The target is glutathione S-transferase 2 isoform X1 from Parasteatoda tepidariorum.

Target sequence: MPIDLYMHPMSSPCRAVLITAEQLGIKFNKKIVDVLTGEQFTPEYMKINPQHCVPTINDDGFFLWESRAILKYLVNQYAPNSLLYPKNPKIRATVDRLLYFDIDVLYKAQQEVLYPTISKGETADSEKQEAYKKALEYLEMFLSKTAYVAGNSVTIADYSILASITSTEVC

Starting nanobody (the binder), numbered sequentially rather than by an antibody scheme: EVQLVESGGGLVQAGGSLRLFCAASGFTVSDAYIAWLRQAPGKRREWVALITPGGETYYADSVKDRFTISRDNAKNTVSLQMNSLKPEDTAIYFCARQISLNRALWGQGTQVTVSS

Predicted complex (target, then binder):
């Protein structure tokens, strides 16, 4: 049975999941969650994901959210020998470190700048703008050393970071 | 000034067809996420269809295979072709430019009434 993906196309974490699945040849039954009208807060969706966010997958009764966890799961479950998430412990640890950099530094700083500007029509303060600039400087430094963020081959860290640096709304 | 104006609503018999139009000004529809939503009396507003800047389309299960969202870049409009209409499709239909997951600019809405 195809995996259900609860998603919205404007969500950058959802795009990371879609890009990775495409590279793995994984097909989704895509289910739009209408965040604009508050569908994520309905009792029906809260039973699926009590943190009320997208993306969420349902893989034959296994529910999982957090895009960066989903990326790892898809490789481990459906393409465990894929170089998108290499098995070598040092390389895998580097990919994992970059997924944490993505969520906690890069994506977080971007959201703190973009949310006031896009959602409220306000300008983010200079401290938040500087934090996002610093996050981008770290990313440039990583890419000055290797062709891809985690080394000389593309990994799920590249897809997650790519999705983050495109300007759109998130969970 | 950014505006969205819906048109093409009206009364139609069950099984019939109707085409709604959303005229945009102040922005280019091919650069935007444009959605159709609807609200029946006493019910919450629900999403109907979405077209992305890349031209991908998405539909609610209740309208899939009956409704088609499309855009005309020359006229800067988005349309909703509604076929095989049912009484439960009766609602005010809104065009929206979705700015973020939870923020949109809305049109005024156009009434669609499907009689038995």
């Amino acid at each position: 049975m195809p995996i259900d993906l609860y998603m919205h196309p404007m969500s950058s974490p959802c795009r990371a999941v879609l890009i990775t699945a495409e590279q793995l040849g994984i097909k989704f039954n895509k289910k739009i969650v209408d965040v604009l009208t508050g569908e994520q807060f309905t009792p029906e969706y809260m039973k699926i994901n009590p943190q009320h966010c997208v993306p969420t997958i349902n893989d034959d009764g296994f529910f999982l959210w957090e895009s960066r966890a989903i990326l790892k799961y898809l490789v481990n479950q459906y393409a465990p020998n894929s170089l998108l998430y290499p098995k070598n412990p040092k390389i895998r640890a580097t990919v994992d470190r970059l997924l944490y950099f993505d969520i906690d530094v890069l994506y977080k700083a971007q959201q703190e700048v973009l949310y006031p500007t896009i959602s409220k029509g306000e300008t983010a303060d200079s401290e938040k703008q500087e934090a996002y600039k610093k996050a981008l400087e770290y990313l440039e430094m990583f890419l000055s050393k290797t062709a891809y963020v985690a080394g000389n081959s593309v990994t799920i860290a590249d897809y997650s970071i790519l999705a983050s640096i495109t300007s759109t709304e998130v969970c | 000034e950014v505006q969205l104006v819906e048109s093409g609503g009206g009364l139609v018999q069950a099984g019939g067809s109707l085409r709604l139009f959303c005229a945009a000004s102040g922005f280019t529809v091919s650069d935007a996420y444009i959605a159709w939503l609807r609200q029946a009396p006493g019910k919450r507003r629900e999403w109907v269809a979405l077209i992305t800047p890349g031209g991908e389309t998405y539909y609610a299960d209740s309208v899939k295979d009956r409704f088609t969202i499309s855009r005309d870049n020359a006229k800067n409009t988005v349309s909703l072709q509604m076929n095989s209409l049912k009484p439960e499709d009766t609602a005010i239909y809104f065009c929206a430019r979705q700015i973020s997951l939870n923020r949109a600019l809305w049109g005024q809405g156009t009434q669609v009434t499907v009689s038995s």

All structures and binding effects reported here were computed, and none were measured.

## Candidate 1: Q98N

When Q98N was introduced into the starting design, predicted binding declined. Binder Q98, in CDR3, had rested against target M10 and L36, but the variant could not be placed reliably. Asparagine keeps the amide and is one methylene shorter, so reach may have mattered. The starting design was kept.

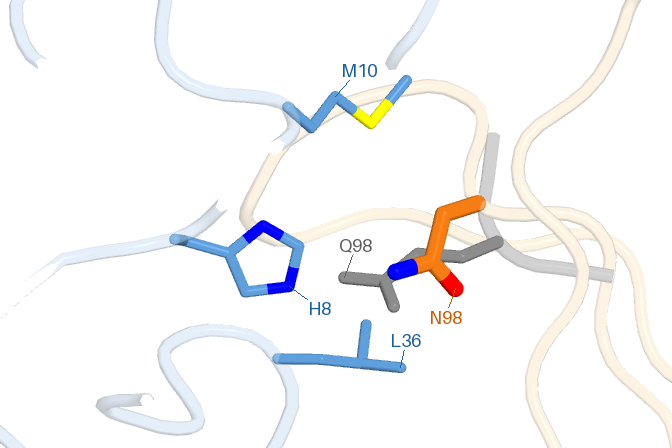
Q98N beside target H8, M10 and L36, with the old side chain gray, the new one orange and target residues blue. The close-ups each come from a single predicted structure, whose polar contacts are dashed; some don't hold up in repeat predictions, and the text doesn't count them.

## Candidate 2: T52D/A104P

Once T52D/A104P was made, the predicted interaction was severely undermined. Binder T52 in CDR2 had touched target P9, and A104 in CDR3 had touched target L36. No dependable complex emerged. A charge beside a nonpolar ring or a proline constraining the loop could each have been responsible, and both mutations were dropped.

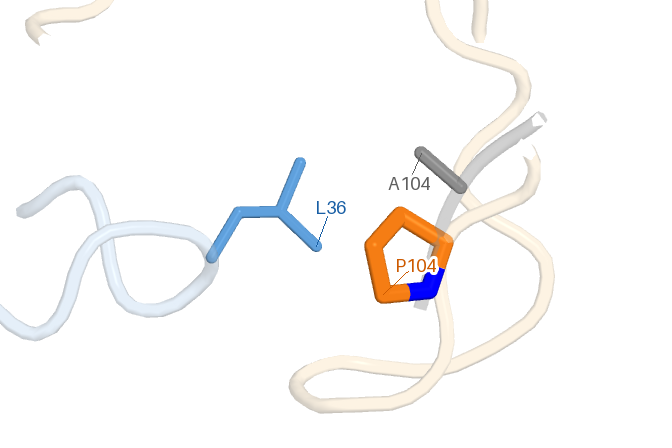
A104P next to target L36.

## Candidate 3: S100K

In a word, the prediction for S100K was "better". Binder S100, in CDR3, had only grazed target M10, I118 and E169. Lysine lay along target Y115 and C171 and hydrogen-bonded to the backbone of L114. Its long hydrocarbon stem and polar tip probably suited a site that serine could hardly reach.

Nearby, binder Q98 gained a hydrogen bond to target H8, and the backbone of binder L101 gained one to target E169, suggesting a better-seated loop. This became the best design so far.

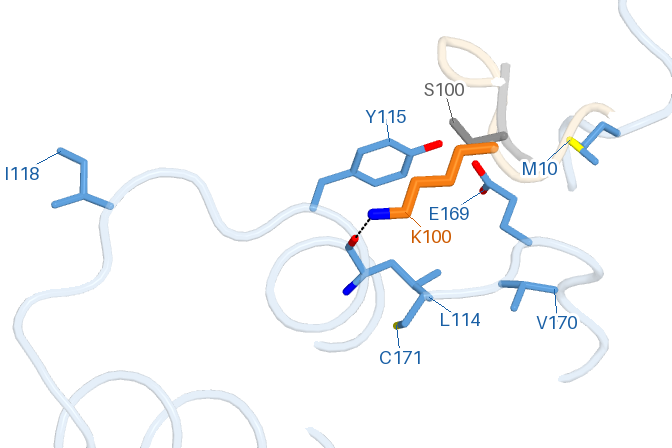
S100K among target M10, L114, Y115, I118, E169 and C171.

## Candidate 4: Y33K

Predicted binding after Y33K was far worse than that of the best design so far. Binder Y33, in CDR1, had covered target P9, M10 and T168 and hydrogen-bonded to T168. The variant had no trustworthy placement. A flexible, charged lysine was probably a poor substitute for a broad ring on this largely nonpolar patch, and tyrosine stayed.

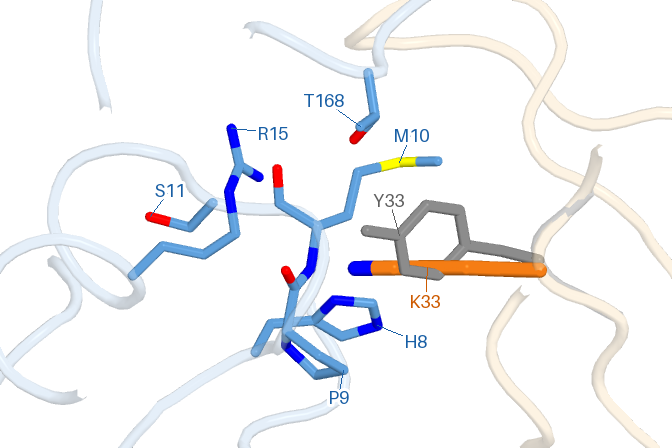
Y33K laid onto the earlier design's pose, near target P9, M10 and T168.

## Candidate 5: Q98P

When Q98P was introduced, modelled binding weakened. Proline still touched target M10 but gave up glutamine's contact with target L36 and its hydrogen bond to H8. The backbone bond from binder L101 to target E169 also disappeared. Together with Q98N, this suggested that the position needed glutamine's length, so Q98 was retained.

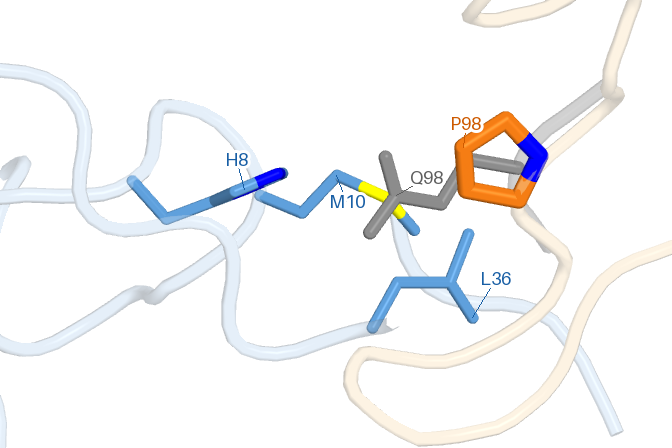
Q98P with target H8, M10 and L36.

## Candidate 6: R97S/L101I

Once R97S/L101I was made in CDR3, the computed interaction deteriorated sharply. Binder R97 had no consistent target contact. Binder L101, however, had nestled among target H8, M10, S11, V35 and E169, while its backbone hydrogen-bonded to L36, Y115 and E169.

The variant's position was uncertain. Isoleucine branches closer to the backbone and may have fitted poorly, or R97 may have supported the loop's shape. The two effects could not be separated, and neither mutation was kept.

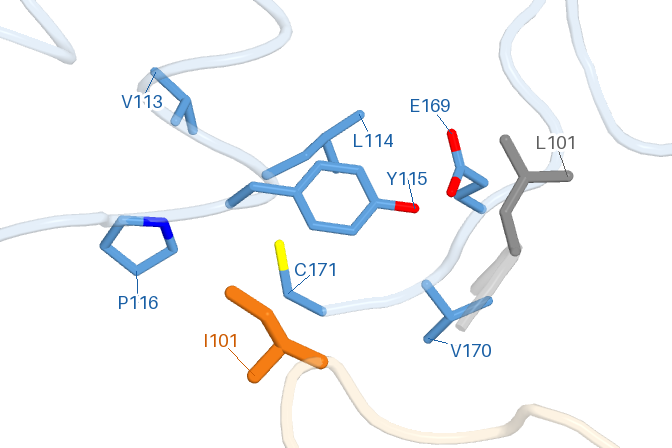
L101I superimposed on the earlier design's pose, with target L114, Y115, E169 and V170.

## Candidate 7: Y58H

The one-word forecast for Y58H was "neutral". At this CDR2 position, histidine touched target P9 and I32 just as tyrosine had, so a smaller ring appeared sufficient.

Other contacts were traded. Binder K100 switched its hydrogen bond from the backbone of target L114 to that of V170, binder W47 gained a backbone bond to target D34, and binder L101 lost touch with target V35. With no clear gain, Y58 stayed.

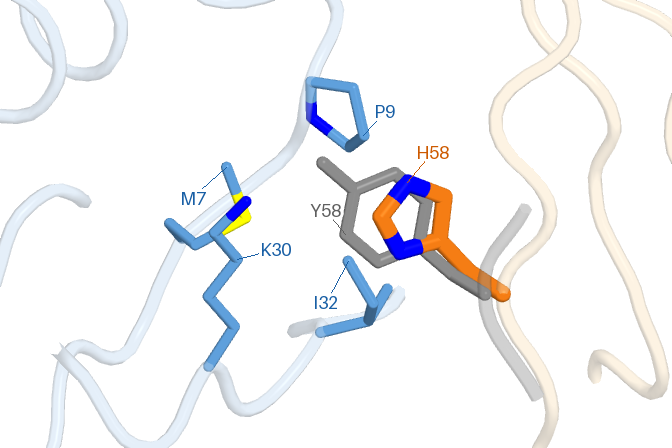
Y58H beside target P9, K30 and I32.

## Candidate 8: L101F

After L101F, binding was expected to be worse than in the best design so far. Phenylalanine kept target H8, S11 and V35 and reached V54, but lost contact with M10 and E169. Its backbone held the hydrogen bond to target Y115 while losing those to L36 and E169.

The bulkier ring probably displaced the loop's backbone, and a new bond from binder W47 to target D34 did not make up the difference. Leucine was retained.

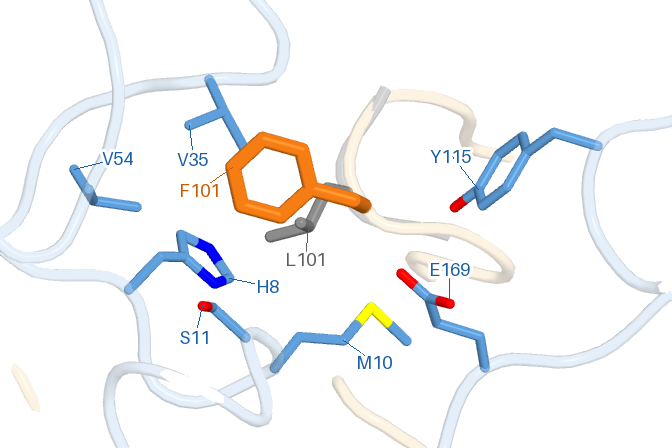
L101F among target H8, M10, S11, V35, V54, Y115 and E169.

## Candidate 9: L50N

When L50N was introduced, predicted binding fell steeply. Binder L50, in CDR2, had leaned on target P9, and the variant yielded no credible binding arrangement. Asparagine is similar in size but polar, and the proline ring offers its amide no hydrogen-bond partner, which may explain the loss. The mutation was discarded.

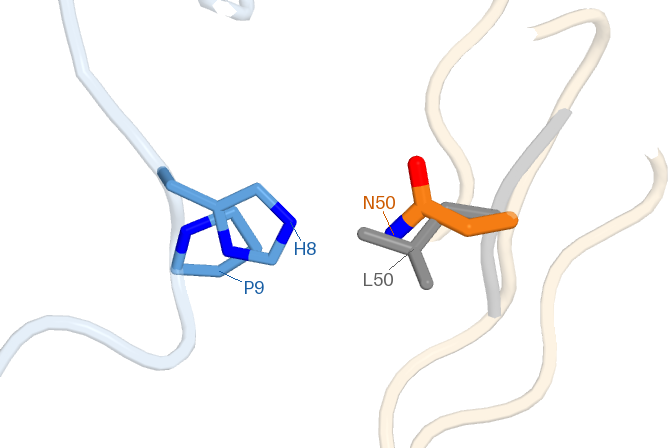
L50N laid onto the earlier design's pose, near target H8 and P9.

## Candidate 10: K100I

Once K100I was made, the modelled interaction was weakened. Isoleucine kept target Y115 and reached I118, but lost C171 and the hydrogen bond to L114. Backbone bonds also vanished between binder I99 and target V170, and between binder L101 and target Y115 and E169.

Binder I99 gained contact with target I118, and W47 a bond to target D34. Even so, the added nonpolar contact apparently could not replace lysine's reach and polar tip, and K100 stayed.

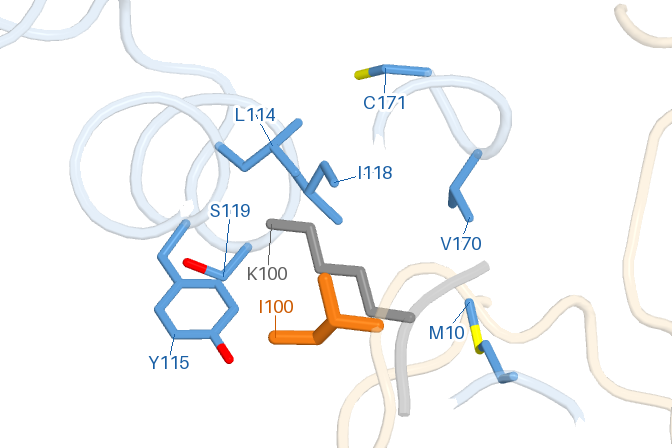
K100I with target L114, Y115, I118, V170 and C171.

## Candidate 11: Y58F/R103T

Summed up in a word, Y58F/R103T was predicted to be "better". Binder F58 kept tyrosine's contacts with target P9 and I32 and added K30, where a nonpolar ring could suit the lysine's hydrocarbon stem. In CDR3, binder position 103 only brushed target L36, whether it was arginine or threonine.

The visible change was at position 58, but neither mutation was tested alone, so neither could take the credit. Both were carried forward with S100K as the best design so far.

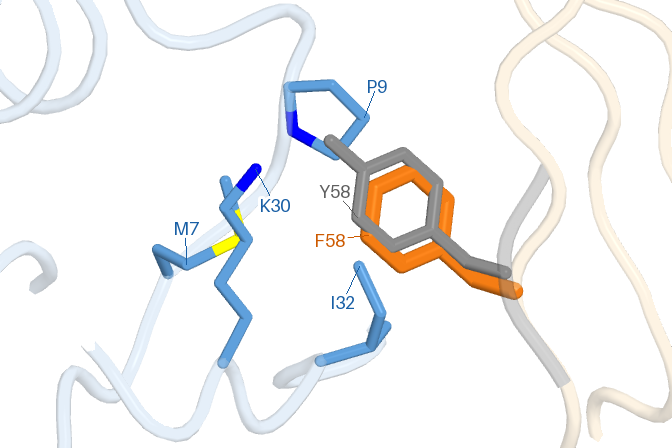
Y58F beside target P9, K30 and I32.

## Candidate 12: L50I/F58L

Computed binding after L50I/F58L was much poorer than that of the best design so far. Binder I50 still touched target P9. Binder L58 kept target P9 and I32 but lost K30, and binder K100 lost target C171.

These modest changes did not explain so large a drop. Altered branching at 50 or the missing ring at 58 may have spoiled the fit around target P9. Neither mutation was adopted.

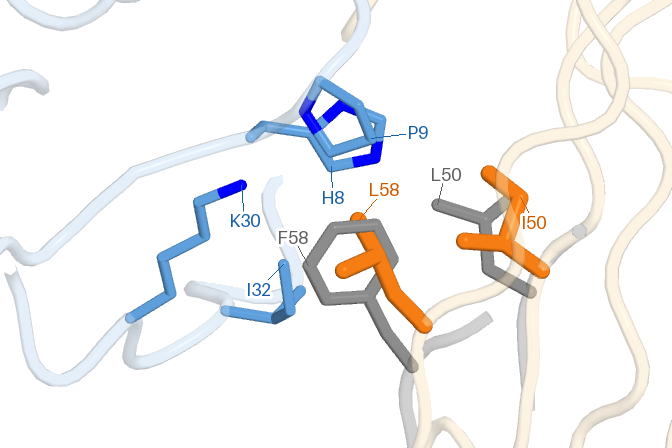
L50I and F58L around target H8, P9, K30 and I32.

## Candidate 13: I99L/L101F

When I99L/L101F was introduced, predicted binding dropped. Binder I99, in CDR3, had lain against target V170 and shared a backbone hydrogen bond with it, whereas L99 merely skimmed target M10. Binder F101 again reached target V54 and lost M10 and the backbone bonds to L36 and E169, while binder W47 again bonded to target D34.

L101F alone had already been unfavorable in the predictions, so the cost of I99L remained unclear. Both were left behind.

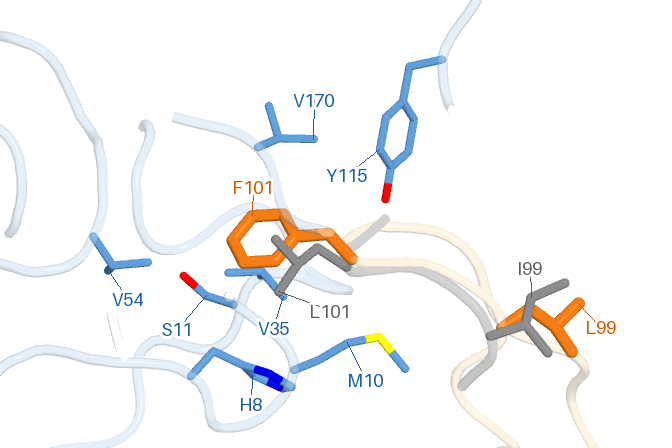
I99L and L101F with target H8, M10, S11, V35, V54, Y115 and V170.

## Candidate 14: Y33G/L101N

Once Y33G/L101N was made, the predicted interaction was greatly weakened. Binder G33 kept only a faint contact with target M10, losing P9 and T168. Binder N101 retained target H8, S11, V35 and the backbone bond to L36, but lost M10 and the bonds to Y115 and E169.

The binder shifted, bringing its L50, T52 and P53 against target M10, perhaps into space the tyrosine had vacated. Binder T52 left target P9, the salt bridge from binder E56 to target K30 broke, and binder I99 lost its bond to target V170. Either mutation could have driven this, and neither was kept.

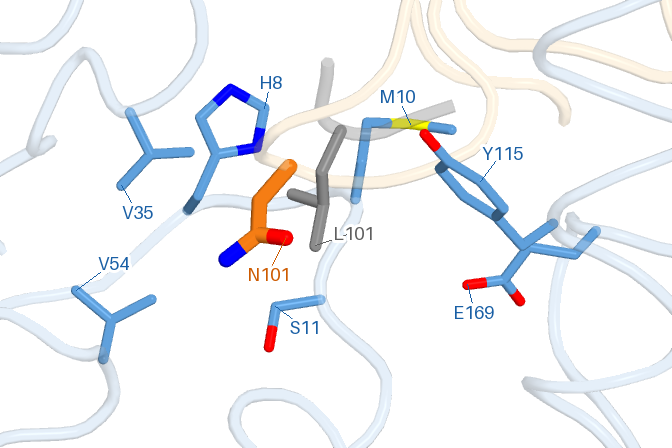
L101N among target H8, M10, S11, V35, Y115 and E169.

## Candidate 15: Y33D/K100Y

Put briefly, the prediction for Y33D/K100Y was "far worse". The pair replaced the binder ring covering target P9, M10 and T168, along with the lysine reaching target L114, Y115, E169 and C171. No reliable complex was obtained. Aspartate may have been too small and charged, or tyrosine too bulky, but their shares could not be assigned. The best design so far stood.

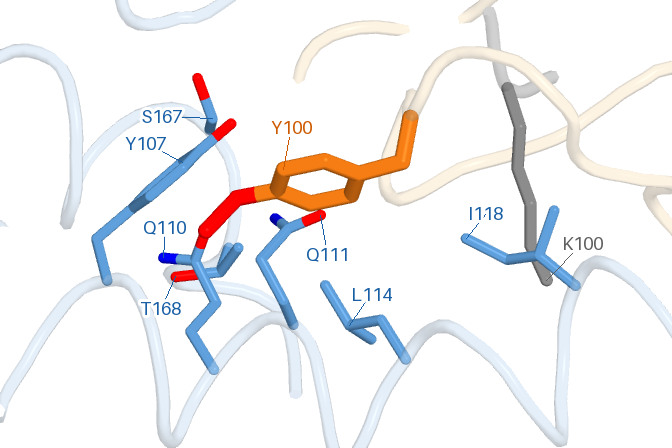
K100Y near target Q110, Q111, L114, I118 and T168.

## What the predictions favor

The best design overall was candidate 11, carrying Y58F/S100K/R103T. Its predicted binding was far better than that of the starting design, although the modelled interface was only moderately confident.

Final sequence: EVQLVESGGGLVQAGGSLRLFCAASGFTVSDAYIAWLRQAPGKRREWVALITPGGETFYADSVKDRFTISRDNAKNTVSLQMNSLKPEDTAIYFCARQIKLNTALWGQGTQVTVSS

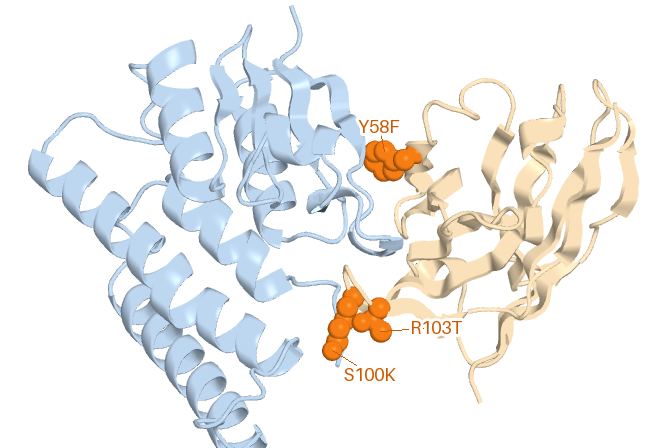
The final complex, with the target pale blue, the binder pale orange and side chains that differ from the start as orange spheres.

Around target P9, M10 and I32, the predictions favored rings and nonpolar side chains: tyrosine at binder 33, which also hydrogen-bonded to target T168, leucine at 50, and a ring at 58. Histidine matched tyrosine at 58, and phenylalanine was favored when paired with T103. Binder W47, T52 and the E56 salt bridge to target K30 completed this side, while binder A104 and W106 covered target L36.

In CDR3, the predictions favored glutamine's length at 98 and a long, polar-tipped lysine at 100, the only improvement traced to a single mutation. Leucine at 101 filled the site by target H8, M10, S11 and V35 while preserving backbone bonds to target L36, Y115 and E169. Binder I99 added a backbone bond to target V170.

The predictions argued against lysine at binder 33, asparagine at 50, asparagine or proline at 98, isoleucine at 100 and phenylalanine at 101. Mutations seen only in unfavorable pairs remained suspect but unresolved. Above all, the models favored keeping the nonpolar cover over target P9 and avoiding new side-chain contacts that came at the cost of CDR3's backbone hydrogen bonds.